# A nanobody against a surface loop of a death-on-curing toxin

A phenylalanine projects from a surface loop of the target, a type II toxin-antitoxin system death-on-curing family toxin from Pontimonas sp., and a 126-residue nanobody is modelled against that loop. Nothing here has been measured: the structures and the effects of mutations all come from structure prediction.

Target sequence: MTRFLDLEDALRQVKYLGFHVRDLGLLQGCLARPETTLFGEEAYSTLSHKAAALLHSVATSHPLIDGNKRTAWALLVTFLAMNDREVITSADEGLEFVLAVATNTLELDEIAQWLSDRLEVSPLH

Starting nanobody: DVQLVESGGGLVQAGGSLRVSCAASGRTKSIEQMGWFRQAPGKEREFVAAIFVENGATYYADSVKGRFTISRDSAKNTVYLQMNSLKPEDTAVYYCAAELVPPFGETTPFINEVYWGQGTQVTVSS

Co-folded model of the target and the binder:
């Protein structure tokens, strides 16, 4: 069963990173996006698609005054960790990926595939 | 209640394009999402595309991604499905659907209701 970030989890991360919320309702909507249903069926059926929806939503909706890309990545990492996964990438590759997501140059399926190719079971769990 | 009226179906050659429309009337302010389903003879009705009213987000079945585009004209309460690069496998009756949220203050189970149109036939010849 997939575990999802709630608003309290996200606000804790935002405060820890030193950023500020611009629109609380928008942030809550970003966190709910992975759970979207289409006439009773999950819109994002795999962990990678749910993670992709979360990352894309935060990176492009700008729920924070600042640090939206960095926060989007941090929330992604936290979401995956809650689900016993970690994403393995170099710093340069990860930055390039997040920039591509934030500028809408990748389709959601491409974001999910990028993540799927780099996901590993977390050794701490 | 909501009424949904589809139009624009017809016969088209493989590789061609067609646009179907669905006009909504009645209690349209309660609509949360609108979408298209299709049913070929002898098959179950299958999801094609959906669009959310609040933010305009769109979703597609894998079989139509890159070929079909759903859009909405909020002023006319109308959704469209632009179907490009049509294949014989796309032949079906296309149904419009709307999912409505329950009225505020309901004490009964909060199950959204789905309303359906009568359907419009799309036939793709080889």
């Amino acid at each position: 069963m997939t575990r999802f970030l709630d608003l309290e989890d996200a606000l804790r991360q935002v405060k820890y990173l030193g950023f500020h919320v611009r629109d609380l309702g928008l942030l809550q909507g970003c966190l709910a996006r992975p759970e979207t249903t289409l006439f009773g069926e999950e819109a994002y059926s795999t962990l990678s698609h749910k993670a992709a929806a979360l990352l894309h939503s935060v990176a492009t909706s700008h729920p924070l005054i600042d640090g939206n890309k960095r926060t989007a990545w941090a929330l992604l990492v936290t979401f995956l960790a809650m689900n016993d996964r970690e994403v393995i990438t170099s710093a340069d590759e990860g930055l390039e990926f997040v920039l591509a997501v934030a500028t809408n140059t990748l389709e959601l399926d491409e974001i999910a595939q990028w993540l799927s190719d780099r996901l590993e079971v977390s050794p701490l769990h | 209640d909501v009424q949904l009226v589809e139009s624009g179906g017809g016969l088209v050659q493989a590789g061609g394009s067609l646009r179907v429309s669905c006009a909504a009337s009645g209690r349209t302010k309660s609509i949360e999402q609108m979408g298209w389903f299709r049913q070929a003879p002898g098959k179950e009705r299958e999801f094609v595309a959906a669009i959310f009213v609040e933010n305009g987000a769109t979703y597609y079945a894998d079989s139509v991604k890159g070929r079909f585009t759903i859009s909405r004209d909020s002023a006319k309460n109308t959704v469209y499905l632009q179907m490009n690069s049509l294949k014989p496998e796309d032949t079906a009756v296309y149904y419009c659907a709307a999912e409505l949220v329950p009225p505020f203050g309901e004490t009964t189970p909060f199950i959204n209701e789905v309303y359906w149109g009568q359907g419009t036939q799309v036939t793709v010849s080889s």

Numbering runs sequentially along each chain, not by an antibody scheme. The phenylalanine is target F39. Its loop neighbors T36, T37, L38, A43 and Y44 fill out the site, with the helical residues R33 and D109 at the margins.

In the starting model, binder Q33, F37, A97, E99 and V114 surround target F39, while binder F47, F52 and Y59 cover target L38. Binder K65 forms a salt bridge with target D109, which also lies near the like charge of binder D62. Each mutant is built on and compared with the template, meaning the best design so far.

## The CDR2 tyrosine

The first mutation is Y59E. The binder's tyrosine lies against target L38, A43 and Y44, and hydrogen-bonds to Y44. The mutant is a poorer predicted binder, and the starting design remains the template. The model cannot place the mutant with confidence, so there are no new contacts to read. A tyrosine offers a broad ring along with a polar tip, and glutamate probably fails to replace that ring against a largely nonpolar patch.

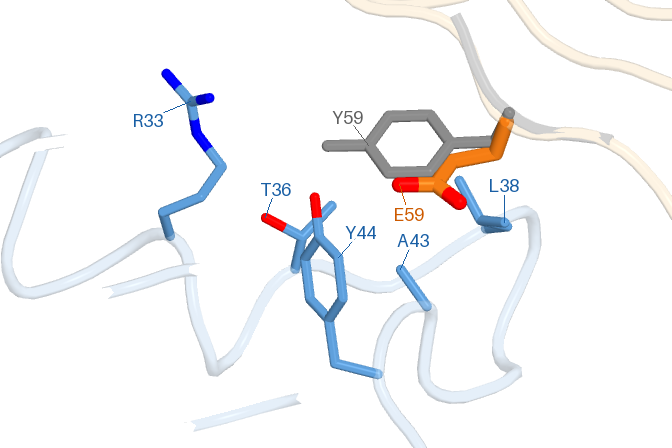
Y59E laid onto the template's pose near target R33, T36, L38, A43 and Y44, with the old side chain in gray, the new one in orange and target residues in blue. Throughout, dashed lines are the polar contacts of just the one model drawn; some don't hold up in repeat predictions, and the text doesn't count them.

## The outer reaches of CDR2 and CDR3

Next come E54K in CDR2 and P109E in CDR3, together. Neither original residue has a consistent contact with the target. The calculation favors the pair, and this mutant becomes the template. The new lysine and glutamate have no lasting target partners either, so contacts do not explain the gain. Altered charge or the release of a proline's backbone constraint might matter, but the two mutations cannot be told apart.

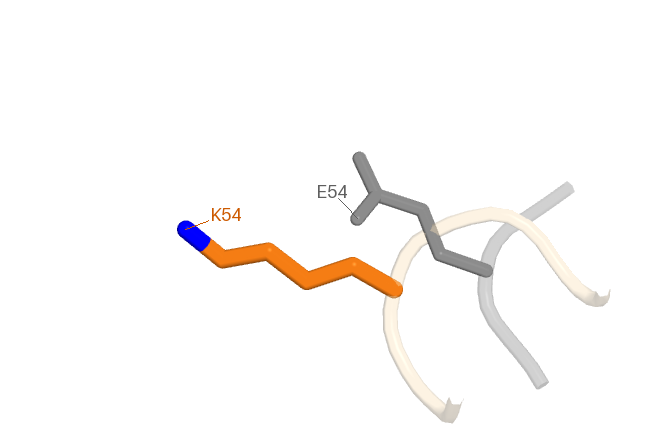
The E54K position, with no target residue near enough to draw.

G105P replaces a CDR3 glycine that does not engage the target in any steady way. Predicted binding is essentially unchanged, and the template keeps its glycine. The proline also stays clear. Since this exchanges the most flexible backbone for the most restricted, the loop appears tolerant at this point.

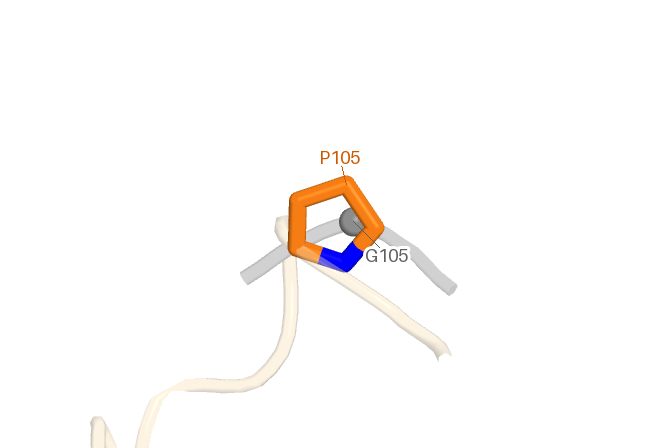
The G105P position, with no target residue in drawing range.

Farther along CDR3, F110K and I111V change two hydrophobic residues, neither in regular contact with the target. The result is a better predicted binder, and both mutations are carried forward. K110 and V111 remain outside the interface. Less hydrophobic bulk may help the loop settle, although the contacts give no evidence for this and neither mutation is tested alone.

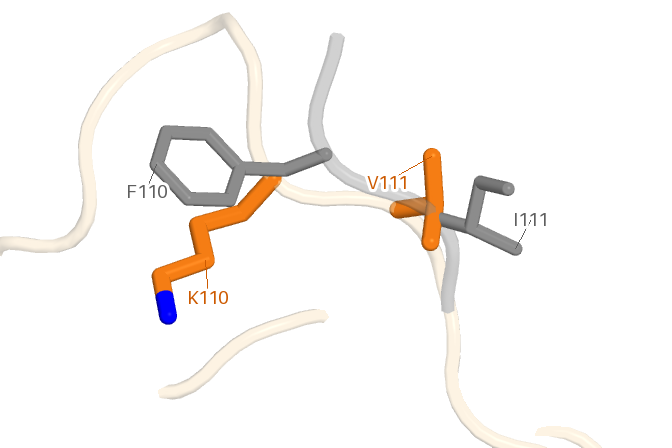
F110K and I111V, with no target residue close enough to appear.

## The pocket around target F39

M34E and G35Y alter adjacent CDR1 residues, each of which only grazes target F39. This mutant is strongly disfavored by the calculation and is set aside. No reliable pose emerges, and there are two plausible causes. The methionine's position usually faces the core of a nanobody, where a charge would be costly. A tyrosine in place of the glycine could also fill space that the target's ring needs. This pair alone cannot distinguish them.

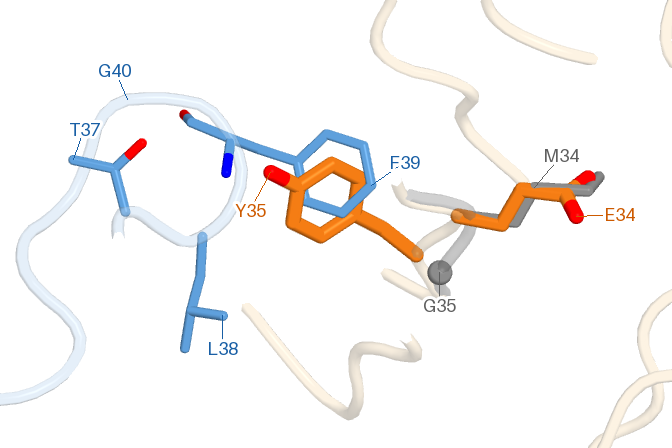
M34E and G35Y superimposed on the template's pose, beside target T37, L38, F39 and G40.

E99L changes a CDR3 glutamate that rests against target F39. The leucine version is a poorer predicted binder, so E99 stays. Leucine still packs on the ring, and elsewhere binder Q33 gains a hydrogen bond to the F39 backbone. Binder D62 also comes close to target D109 again, as it is in the starting model but not in the template. That repulsion may contribute, or the unbranched glutamate may simply fit the pocket's edge better. A more hydrophobic neighbor for an aromatic ring is not automatically an improvement.

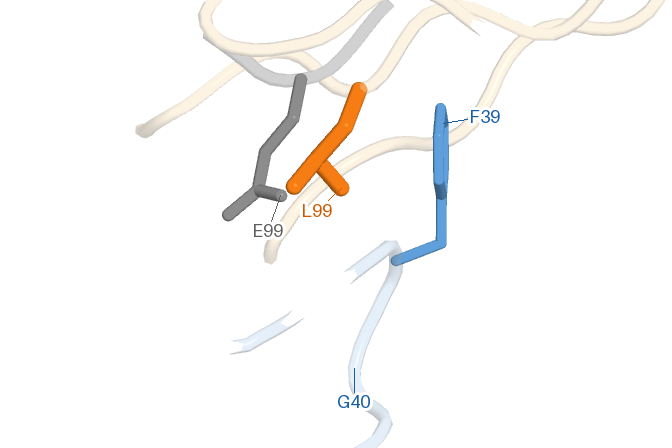
E99L beside target F39 and G40.

With G35R, the binder glycine that lightly brushes target F39 is mutated on its own. The calculation disfavors it by a wide margin, and the template stands. The complex has no dependable pose. Arginine differs from tyrosine in shape and charge, but both are large, which suggests that the glycine is useful for the room it leaves.

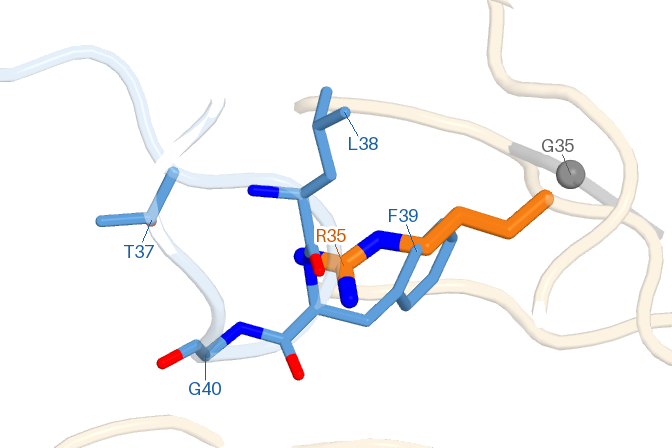
G35R placed on the template's pose, with target T37, L38, F39 and G40.

E32N removes a negative charge from CDR1, at a residue next to binder Q33 that has no stable target contact of its own. This one is favored by the calculation and becomes the new template. The asparagine finds no steady partner on the target either. The gain belongs to this single mutation, but its mechanism is not visible; an indirect effect on CDR1 shape or local electrostatics is possible.

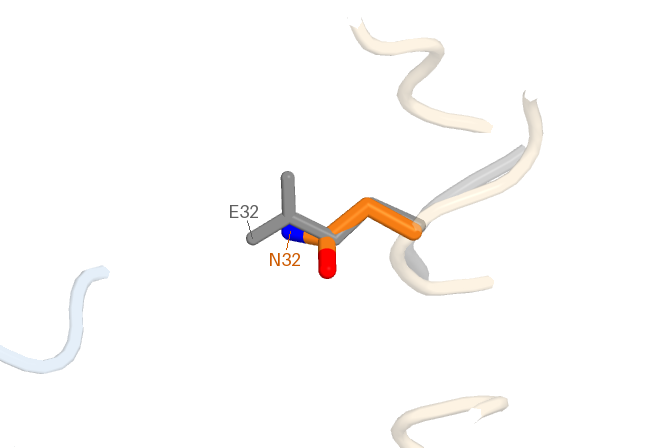
The E32N position, with no target residue near enough to show.

Binder V114, in CDR3, packs against target F39, and V114T swaps one of its methyl groups for a hydroxyl. The calculation has no real preference, and valine is retained. Threonine meets F39 as well. The two side chains share a size and a branched shape, so shape may count for more here than being strictly nonpolar.

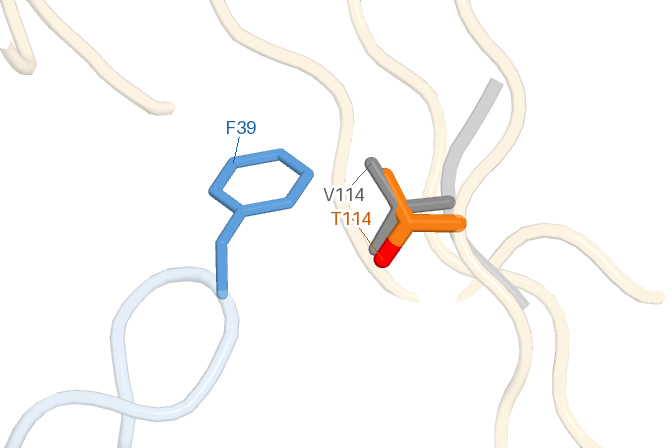
V114T next to target F39.

## The CDR2 side and its periphery

K29S in CDR1 is paired with A57D in CDR2, at positions where the template has no persistent target contact. The mutant is neither a better nor a poorer predicted binder to any clear degree, and neither mutation is kept. Serine and aspartate likewise form no regular contacts, consistent with exposed positions that accept a change in charge.

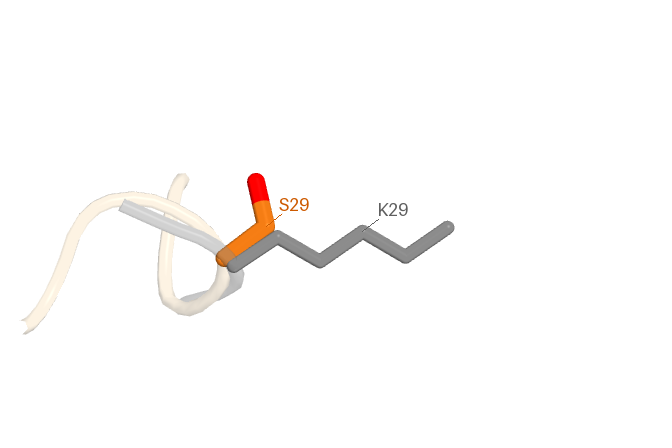
The K29S position, with no target residue within drawing distance.

A57D is then made alone, again replacing an alanine with no steady hold on the target. Once more the prediction is about level with the template, which is left as it is. This time the aspartate just reaches target R33. Opposite charges look promising, but the contact is marginal and no salt bridge appears, probably leaving little to gain on a solvent-exposed edge.

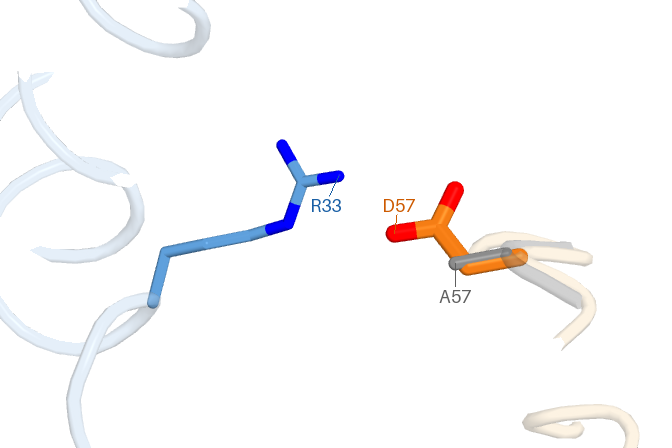
A57D near target R33.

Y59T and E99Y change both sides of the interface at once. In the current template, binder Y59 covers target T36, L38, A43 and Y44 and keeps its hydrogen bond to Y44, while binder E99 flanks target F39. The double mutant is a far poorer predicted binder and is dropped. Its position on the target is uncertain. Threonine, like the earlier glutamate, lacks the ring at 59, and a tyrosine at 99 could crowd F39. Both positions have already proved sensitive, so the loss cannot be assigned to either.

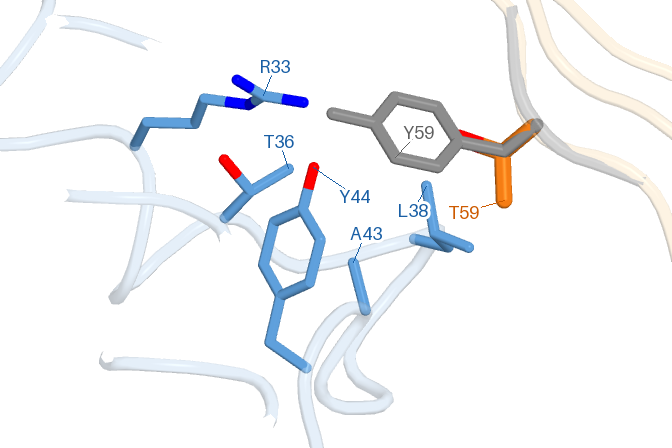
Y59T overlaid on the template's pose, among target R33, T36, L38, A43 and Y44.

## CDR1 against the target loop

M34Y puts an aromatic residue in place of the binder methionine that makes only glancing contact with target F39. The calculation is indifferent, and methionine stays. Tyrosine touches F39 just as lightly. The position evidently accepts another large, mostly nonpolar side chain, although that says little about the glutamate tried earlier.

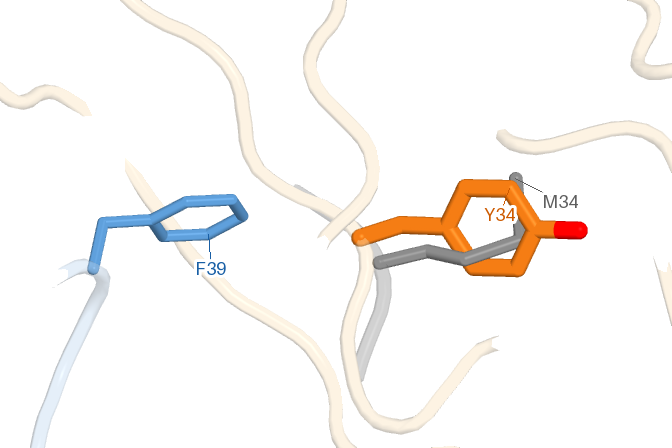
M34Y with target F39.

G35Y, previously paired with M34E, now appears by itself at the glycine skirting target F39. It is heavily disfavored by the calculation and is not adopted. Again the model finds no convincing placement. The tyrosine is therefore sufficient for a large loss without M34E, though M34E is not thereby shown to be harmless. Along with G35R, this points to crowding where the target's ring sits.

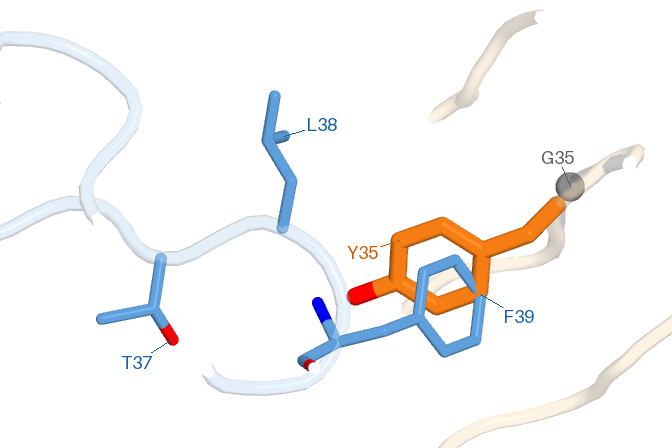
G35Y set on the template's pose, against target T37, L38 and F39.

Q33L comes together with V114E. Binder Q33 hydrogen-bonds to the backbone of target T37 and lies against F39, which binder V114 also contacts. The combination makes a poorer predicted binder, and the template is unchanged. Leucine packs on target L38 and F39 but cannot make the hydrogen bond, while glutamate only skims F39 and G40. A lost polar anchor and looser packing are both reasonable explanations, and they are not separated here.

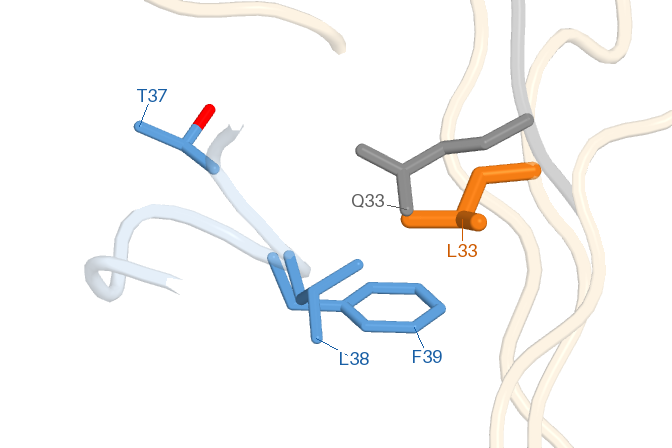
Q33L beside target T37, L38 and F39.

Q33W changes the same glutamine alone, with its bond to the target T37 backbone and its contact with F39. Compared with the template, this is a much poorer predicted binder, and glutamine is kept. No trustworthy pose is obtained. Tryptophan is probably too bulky and rigid to reproduce the glutamine's reach to the backbone. Both replacements at 33 are consistent with a need for a slender, polar side chain.

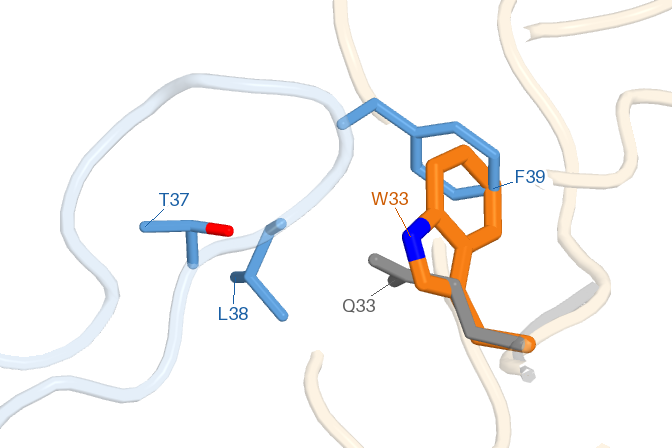
Q33W laid onto the template's pose, with target T37, L38 and F39.

## The interface as a whole

The best design is the template carrying E32N, E54K, P109E, F110K and I111V.

Final nanobody: DVQLVESGGGLVQAGGSLRVSCAASGRTKSINQMGWFRQAPGKEREFVAAIFVKNGATYYADSVKGRFTISRDSAKNTVYLQMNSLKPEDTAVYYCAAELVPPFGETTEKVNEVYWGQGTQVTVSS

It is a far better predicted binder than the starting design, though its modelled interface is only moderately confident. None of the retained mutations makes a steady target contact, so their benefit is presumably indirect. The central contacts persist, and binder Y59 now also reaches target T36. At the margin, both the salt bridge from binder K65 and the unfavorable approach of binder D62 to target D109 are gone.

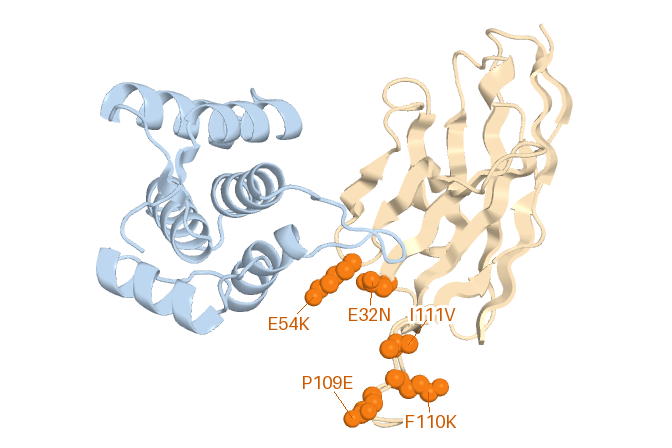
The final complex, with the target in pale blue, the binder in pale orange and the side chains that differ from the start as orange spheres.

For this target, the predictions favor a pocket that leaves room for F39. Binder Q33, F37, A97, E99 and V114 line it, with glycine at 35 keeping it open. Position 33 appears to want glutamine, which can both pack and hydrogen-bond to the target T37 backbone. Glutamate is preferred to leucine at 99, and a small branched residue, valine or threonine, suits 114. Beside the pocket, aromatic residues cover target L38: binder F47 and F52, which like F37 and A97 are never varied, and Y59, whose hydrogen bond reaches target Y44.

The calculations argue against large side chains at 35, tryptophan at 33 and giving up the tyrosine at 59. The gains they favor come from preserving these central contacts while varying nearby loop residues that do not steadily touch the target.